Substitutions in an antibody Fv against an Mrr-like N-terminal domain

The target was a bacterial restriction system protein Mrr-like N-terminal domain-containing protein.

Target sequence: MNVWETAILKSINSLGGEAGLQQIYERLAAYIQLTEEDLTETKWGGRPAYQHQVRSHVTNLRQAGALIRISRGRYSLTEKGLRRIAA

Starting Fv, numbered sequentially along each chain: VH: QVQLQQSGPGLVKPSQTLSLTCGISGDSVSNDNAIWNWLRQSPSRGLEWLGRTFYGVKWVNDYAVSMKSRITINPDTSRNQFSLQLNSVTPEDTAVYYCARAPFILSGGSVTLLTVWGRGTLVTVSS VL: QSVLTQPPSASGTPGQRVTISCSGSSSSNGLGRVNWYQQVPGKPPKLLIYYNSGRASGVSDRFSGSKSGTSASLAISGLQSEDEADYYCEAWERSTAAGVFGGGTKLTVL

A model of the two together, with the target as the first chain:
């Protein structure tokens, strides 16, 4: 499991096992070192580059069954997701 | 086997800073599988969660919204303890204060499952 | 800000079933993951029920928890004198990432 996926899952766990994307963005620095490139706004969306990475990894984590989407922009850990960070 | 030992003064004057420490045996304050909490309890307000500290790749603090302007929780890895400072106290801050440990990883994802508690410290705020 | 409301007291006689309610306000986004703590006088609180219905290690199966909508319940069957204690519900507030406790219920065993 890559460092981005680990950091996302740990961020959600530290927020009570479910979290919105904005909460994940704000907590992520507790679990992964963000570079200046990650923090630079993209010219297309005006958002920091790492936020696009987070959304891509969240999609992959959903497809892997580690997360479920419980509402727009809000995700919950599954038992599989929790097992991935308990090791 | 994890035990928490609280210490600090039981009497604090209004407008001063309440300071308490929680010593840890059987675990490390920097254990990334543990979350270190402060709570308090009084007859008028019941049980209140005040805040927590825990370690990821850096230290994280979360504070109750009502406390954010006055509270600081600090880990001390060299002494294996964590502290509470509450500024500008009033008699309404009179309570029994508890430190407590929660595991980071739990079935169900809740990080406030307080499984180990200190004995409590009565702090009276009085002129 | 979320508020968790419990009745201030409850009572029963030995052998009875007693329930203690815990309800959130409509602004709380519902009660997602509710925990229950027991506090015997002179001791710190003890975790009893986690995540709506899970029993903590060493807790009798006479204790059970449930949740429906914005309301949660702790049930105690086969009531015994040692069950006389204060009971607190607690939930995680999603928007502030903080624990919130109910006001507590004093259970008296008659």
């Amino acid at each position: 499991m890559n460092v981005w996926e680990t950091a996302i899952l740990k961020s959600i766990n530290s927020l009570g096992g479910e979290a919105g994307l904005q909460q994940i963005y704000e907590r992520l620095a507790a679990y992964i070192q963000l570079t200046e490139e990650d923090l630079t706004e993209t010219k297309w969306g005006g958002r920091p580059a790492y936020q696009h990475q987070v959304r891509s990894h969240v999609t992959n984590l959903r497809q892997a069954g580690a997360l479920i989407r419980i509402s727009r922009g809000r995700y919950s850990l599954t038992e599989k997701g929790l097992r991935r960070i308990a090791a | 086997q994890v035990q928490l030992q609280q210490s600090g003064p039981g009497l604090v004057k209004p407008s001063q800073t309440l300071s308490l420490t929680c010593g840890i045996s059987g675990d490390s304050v920097s254990n990334d599988n543990a979350i270190w909490n402060w709570l308090r309890q009084s007859p008028s307000r019941g049980l209140e969660w005040l805040g927590r500290t825990f370690y990821g790749v850096k230290w994280v603090n979360d504070y109750a919204v009502s406390m954010k302007s006055r509270i600081t929780i600090n880990p001390d890895t060299s002494r294996n303890q964590f502290s509470l400072q509450l500024n500008s106290v009033t008699p309404e801050d009179t309570a029994v204060y508890y430190c407590a440990r929660a595991p980071f990883i739990l079935s169900g994802g809740s990080v406030t499952l307080l499984t180990v508690w200190g004995r409590g410290t009565l702090v009276t705020v009085s002129s | 800000q979320s508020v968790l409301t419990q009745p201030p007291s409850a009572s029963g006689t030995p052998g009875q079933r007693v329930t203690i309610s815990c309800s959130g306000s409509s602004s709380s986004n519902g009660l997602g993951r509710v925990n229950w703590y027991q506090q015997v006088p002179g001791k710190p609180p003890k975790l009893l029920i986690y995540y709506n219905s899970g029993r903590a290690s060493g807790v009798s199966d006479r204790f059970s928890g449930s949740k429906s909508g914005t309301s949660a319940s702790l049930a105690i069957s086969g009531l015994q004198s040692e069950d006389e204690a204060d009971y607190y519900c607690e939930a995680w507030e999603r928007s502030t990432a903080a624990g919130v406790f109910g006001g507590g219920t004093k259970l008296t065993v008659l």

Everything said here about structure and binding comes from computational prediction, and none of it was measured.

The first mutant was heavy F54->R / G56->P, both in CDR-H2. Heavy F54 had rested against target S14, and heavy G56 had grazed target A30 and Y31. In silico, affinity fell far below that of the starting design. No reliable pose emerged, so there were no new contacts to inspect. Arginine may have been repelled by nearby target R27, or proline may have distorted the loop.

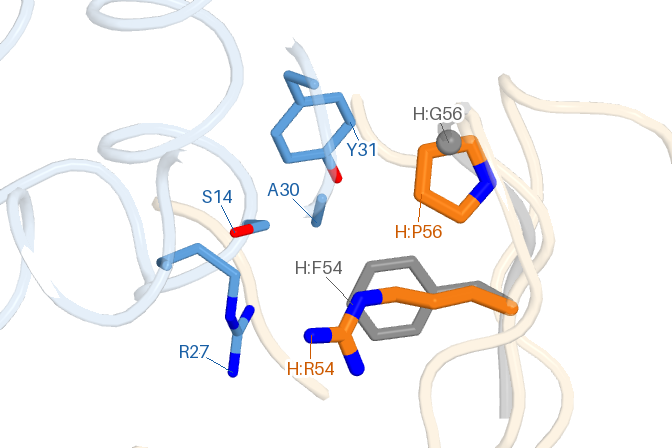
Heavy F54->R / G56->P laid onto the earlier pose near target S14, R27, A30 and Y31, with old side chains gray, new ones orange and target residues blue. These views use one predicted model apiece and draw its polar contacts as dashes; some don't hold up in repeat predictions, and the text doesn't count them.

Next came heavy F54->P / light R33->Y. Besides the heavy F54 contact with target S14, this involved light R33 in CDR-L1, which hydrogen-bonded to the backbone of target G16. The predicted outcome, against the starting design, was a large loss. Again the complex could not be placed with confidence. Proline restricts the backbone and tyrosine lacks arginine's flexibility, so either could have been responsible.

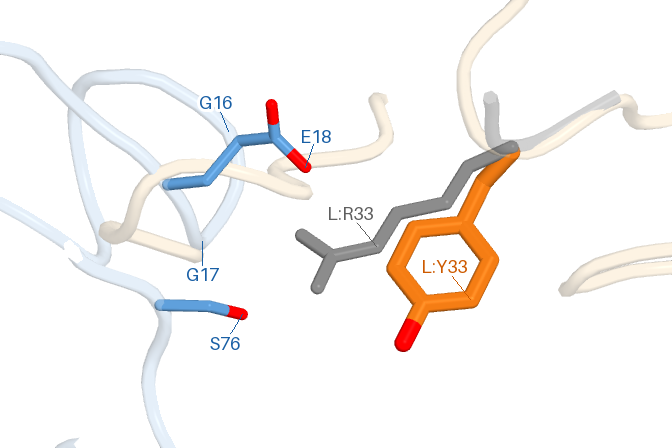
Light R33->Y laid onto the earlier pose beside target G16, G17, E18 and S76.

In heavy V57->L / F104->V, the old V57 in CDR-H2 lay against target A30 and Y31, with a backbone hydrogen bond to A30. Heavy F104 in CDR-H3 spread over target K10, N13, S14 and Y31, and its backbone bonded to N13. This mutant plausibly bound worse, according to the prediction. The leucine kept valine's contacts and added target I32, but heavy V104 retained only the backbone bond, and heavy I105 lost target L82. Removing the broad aromatic surface was the likelier cost, though it was not tested alone.

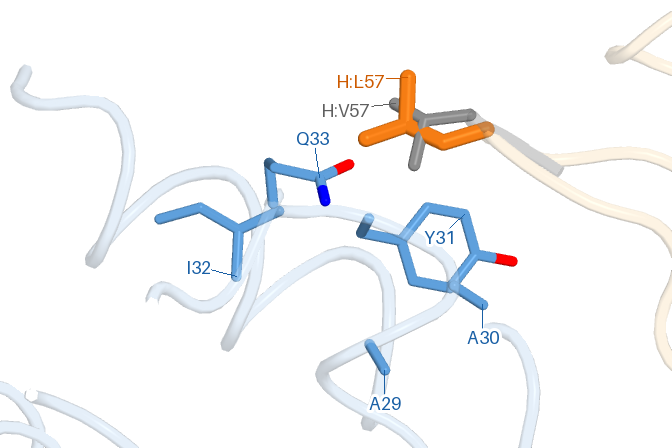
Heavy V57->L beside target A29, A30, Y31, I32 and Q33.

Heavy F54->Y added just a hydroxyl to the ring that sat on target S14. The model said this greatly weakened the interface. It found no trustworthy pose, which suggested that the site had little room for a longer side chain.

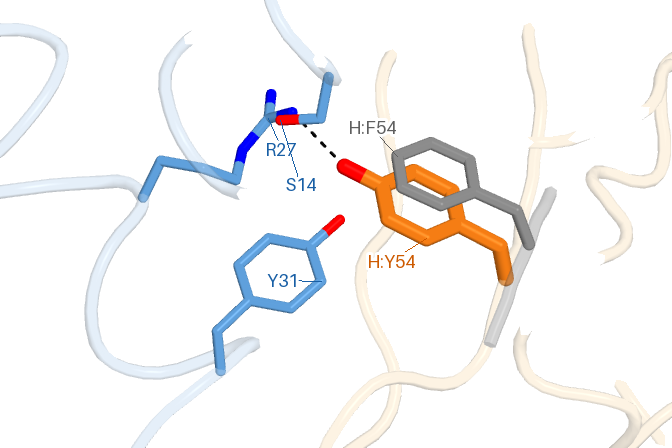
Heavy F54->Y with target S14, R27 and Y31.

Heavy V57->E put a charge where valine had met target A30 and Y31, at the end of a helix. It seemed from the prediction to bind less strongly than the starting design. Glutamate kept the backbone bond and the packing, although heavy I105 again came off target L82. A carboxylate was probably a poor match for this largely nonpolar patch.

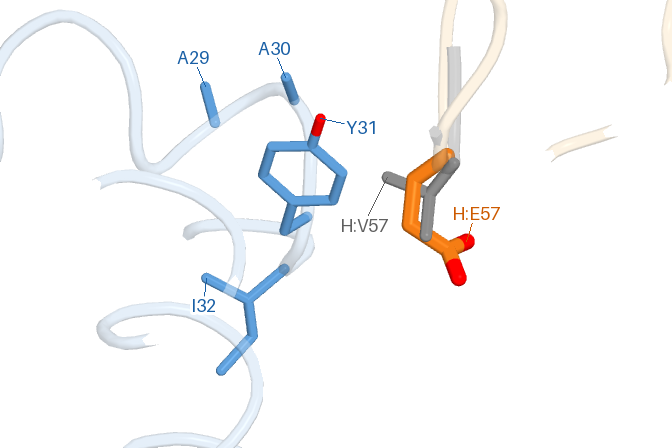
Heavy V57->E beside target A29, A30, Y31 and I32.

Heavy F54->H / light R33->K revisited the ring on target S14 and the arginine bonded to target G16. In silico, affinity rose far above that of the starting design, and this became the best design so far. Heavy H54 packed against target Y31 and hydrogen-bonded to it, while light K33 held no consistent contact. Nearby, heavy K58 gained a backbone bond to target A30, and heavy V60 replaced V57 in packing on that residue. A compact polar ring might fit where tyrosine had not, but the lysine's share of the gain remained unknown.

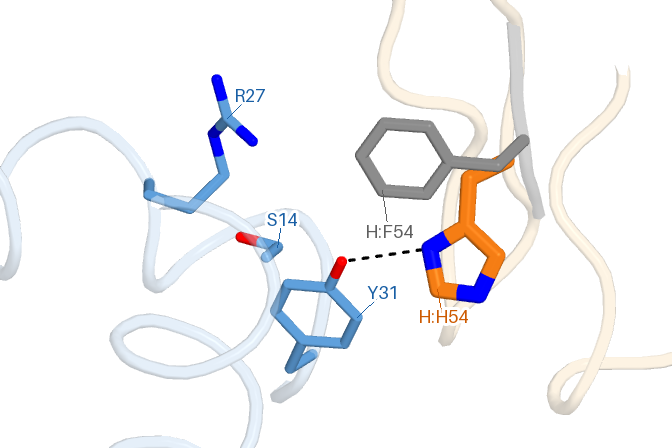
Heavy F54->H with target S14, R27 and Y31.

On that background, heavy K58->E reversed the charge of a CDR-H2 residue held to target A30 through its backbone. The computed outcome was a wash, and lysine stayed. Glutamate made the same bond, so the side chain apparently mattered little.

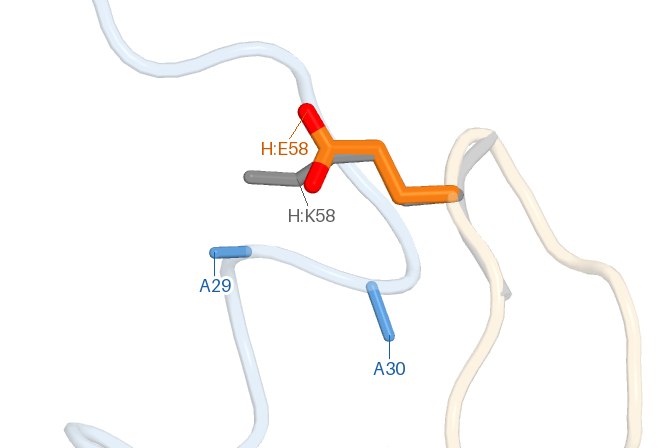
Heavy K58->E beside target A29 and A30.

Heavy L106->Y changed a CDR-H3 residue that only brushed target N13 and L82. In the prediction, this plausibly bound better than the best design so far, and it was carried forward. The tyrosine merely skimmed target L82, so the contacts did not explain the gain.

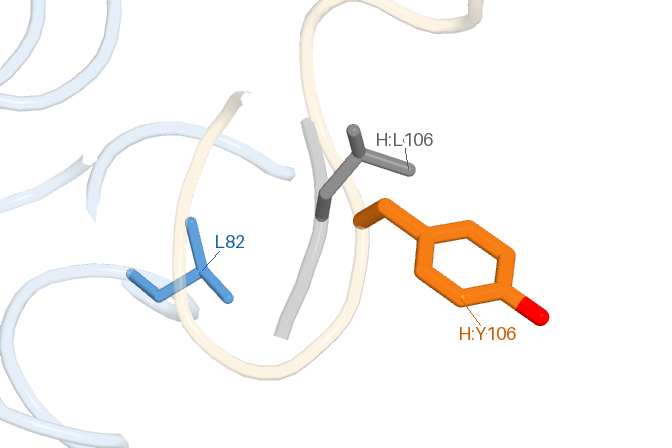
Heavy L106->Y near target L82.

Light S95->K altered a CDR-L3 residue with no lasting target contact. The model said the interface held up about as before, and serine was kept. Lysine just reached target Q23, probably too lightly to matter.

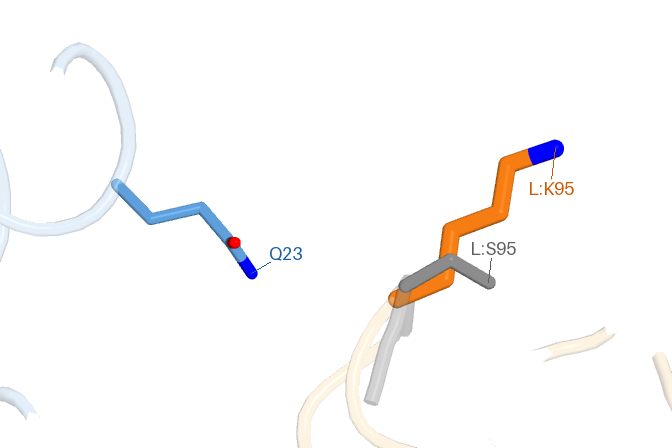
Light S95->K near target Q23.

Then came heavy V57->T / Y106->T. Heavy V57 now packed against target Y31 and I32 while keeping its backbone bond to A30, and heavy Y106 grazed target L82. The mutant appeared, by prediction, to bind less strongly than the best design so far. Heavy T57 added a hydrogen bond to the backbone of target A30 but lost I32, and heavy T106 made only glancing contact with target N13 and L82. The extra bond may not have repaid the loss of nonpolar packing, of the tyrosine, or of both.

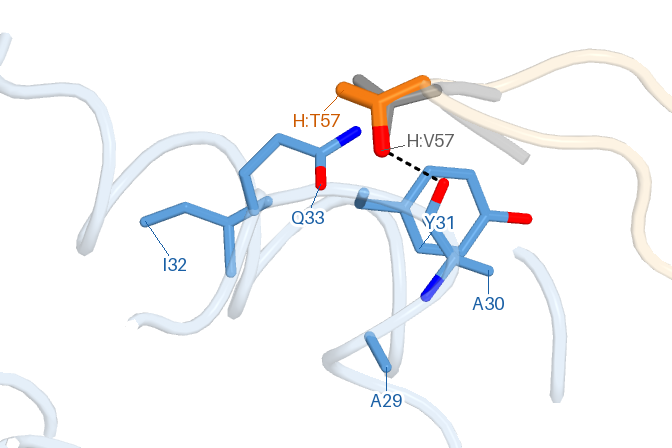
Heavy V57->T beside target A29, A30, Y31, I32 and Q33.

In heavy R52->L / G108->A, the CDR-H2 arginine had hydrogen-bonded to the backbone of target S14, despite lying near the positive target R27. The CDR-H3 glycine had brushed target E79 and L82. In silico, affinity dropped far below that of the best design so far. Leucine made no stable contact and alanine only grazed target L82, and new packing by heavy V57 and K58 on target A30 and A29 did not compensate. Losing the arginine's bond was a plausible cause, as was stiffening CDR-H3.

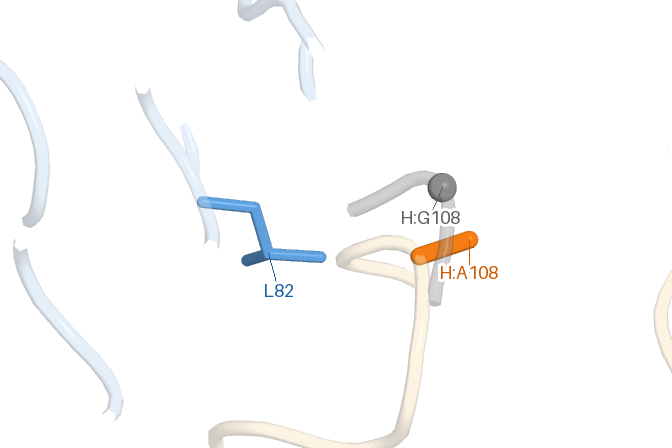
Heavy G108->A near target L82.

Heavy P103->V / light W92->Y paired a CDR-H3 proline that had no regular target contact with a CDR-L3 tryptophan that lay on target L15 and bonded to its backbone. The predicted outcome was a gain over the best design so far, and both substitutions were kept. The pose shifted, leaving light Y92 against target G16 and heavy V103 just touching target A87. In CDR-H1, heavy D32 formed a salt bridge with target K10, which heavy F104 had left, and heavy N33 met target A87. Heavy R52 also moved away from the like charge of target R27. The benefit probably came from this reseating, which either substitution could have driven.

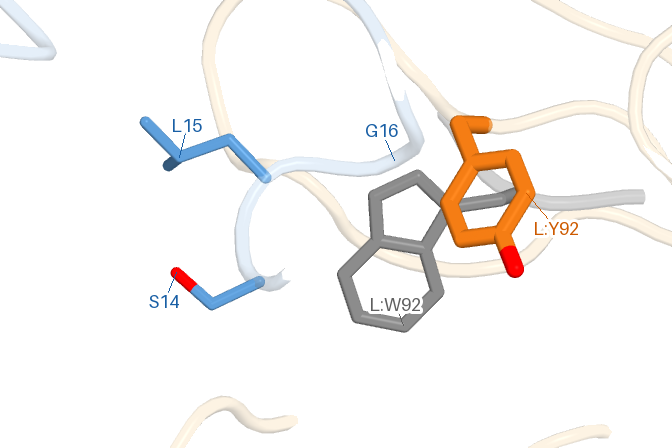
Light W92->Y with target S14, L15 and G16.

Heavy G56->A added a methyl group to the glycine skimming target A30 and Y31. By the prediction, it plausibly bound far worse than the best design so far. No dependable pose remained. Together with the earlier proline mutant, this suggested that the loop needed glycine's small size or backbone freedom.

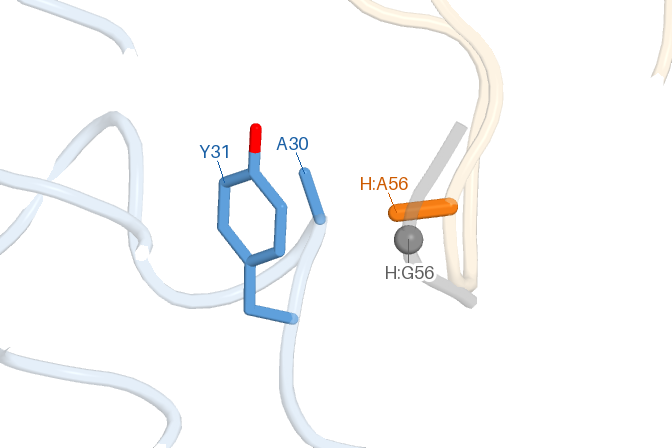
Heavy G56->A beside target A30 and Y31.

Light Y92->L / R94->E changed CDR-L3, where the tyrosine lay on target G16. The arginine formed a salt bridge with target E18, packed against target R74 despite their shared charge, and bonded through its backbone to target Q23. The model said the pair severely weakened the interface. The pose was unresolved, but glutamate would have faced the negative target E18, and leucine would have removed a flat ring from the glycine loop.

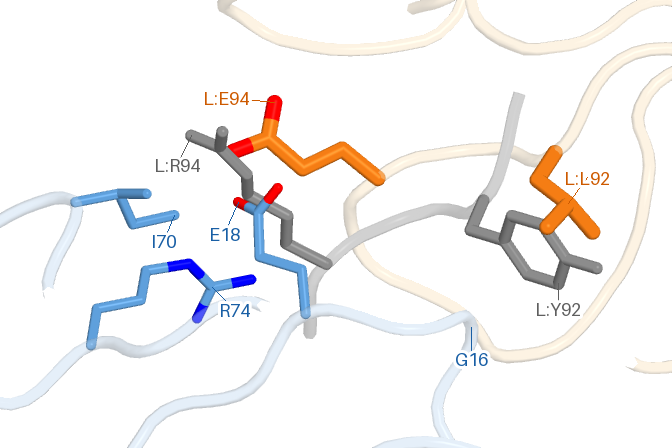
Light Y92->L / R94->E with target G16, E18, I70 and R74.

Heavy D32->Y / light R94->N replaced the charged partners of target K10 and E18, respectively. This mutant seemed, in the prediction, to bind far less strongly than the best design so far. It gave no credible pose. Losing the salt bridges was a reasonable explanation, though their separate contributions were unknown.

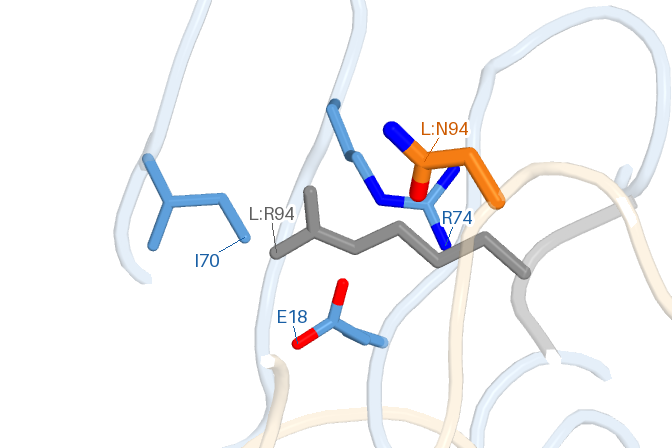
Light R94->N laid onto the earlier pose near target E18, I70 and R74.

The best design overall thus carried heavy F54->H / P103->V / L106->Y and light R33->K / W92->Y. It was predicted to bind far better than the start, with a confidently modelled interface.

Final sequence: VH: QVQLQQSGPGLVKPSQTLSLTCGISGDSVSNDNAIWNWLRQSPSRGLEWLGRTHYGVKWVNDYAVSMKSRITINPDTSRNQFSLQLNSVTPEDTAVYYCARAVFIYSGGSVTLLTVWGRGTLVTVSS VL: QSVLTQPPSASGTPGQRVTISCSGSSSSNGLGKVNWYQQVPGKPPKLLIYYNSGRASGVSDRFSGSKSGTSASLAISGLQSEDEADYYCEAYERSTAAGVFGGGTKLTVL

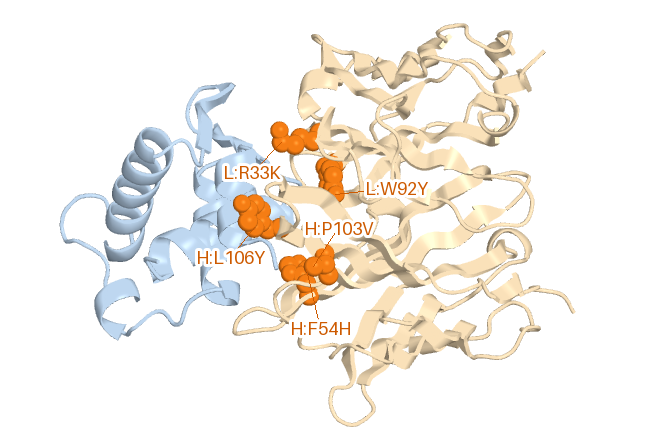
The final complex, with the target pale blue, the binder pale orange and side chains that differ from the start as orange spheres.

Taken together, the predictions favored a close fit of CDR-H2 against the target helix ending at Y31. That meant a compact, hydrogen-bonding histidine at heavy 54, glycine at heavy 56 and nonpolar valine at heavy 57, while heavy 58 worked through its backbone and accepted either charge. They also favored complementary charges, with heavy D32 facing target K10, heavy D62 facing target R27, and light R94 facing target E18.

Aromatic side chains covered much of the rest. In the final model, heavy F104 lay on target N13, L82 and A86, heavy Y106 packed against and hydrogen-bonded to target R83, and light Y51 and Y92 met the loop at target G16. Light K33 had by then reached target S76 with a hydrogen bond.

The clearest things to avoid, by these predictions, were tyrosine at heavy 54, a side chain at heavy 56 and a negative charge at heavy 57. Shrinking heavy F104 or replacing heavy R52, heavy D32 or light R94 also looked risky, although those changes were only ever modelled alongside another substitution.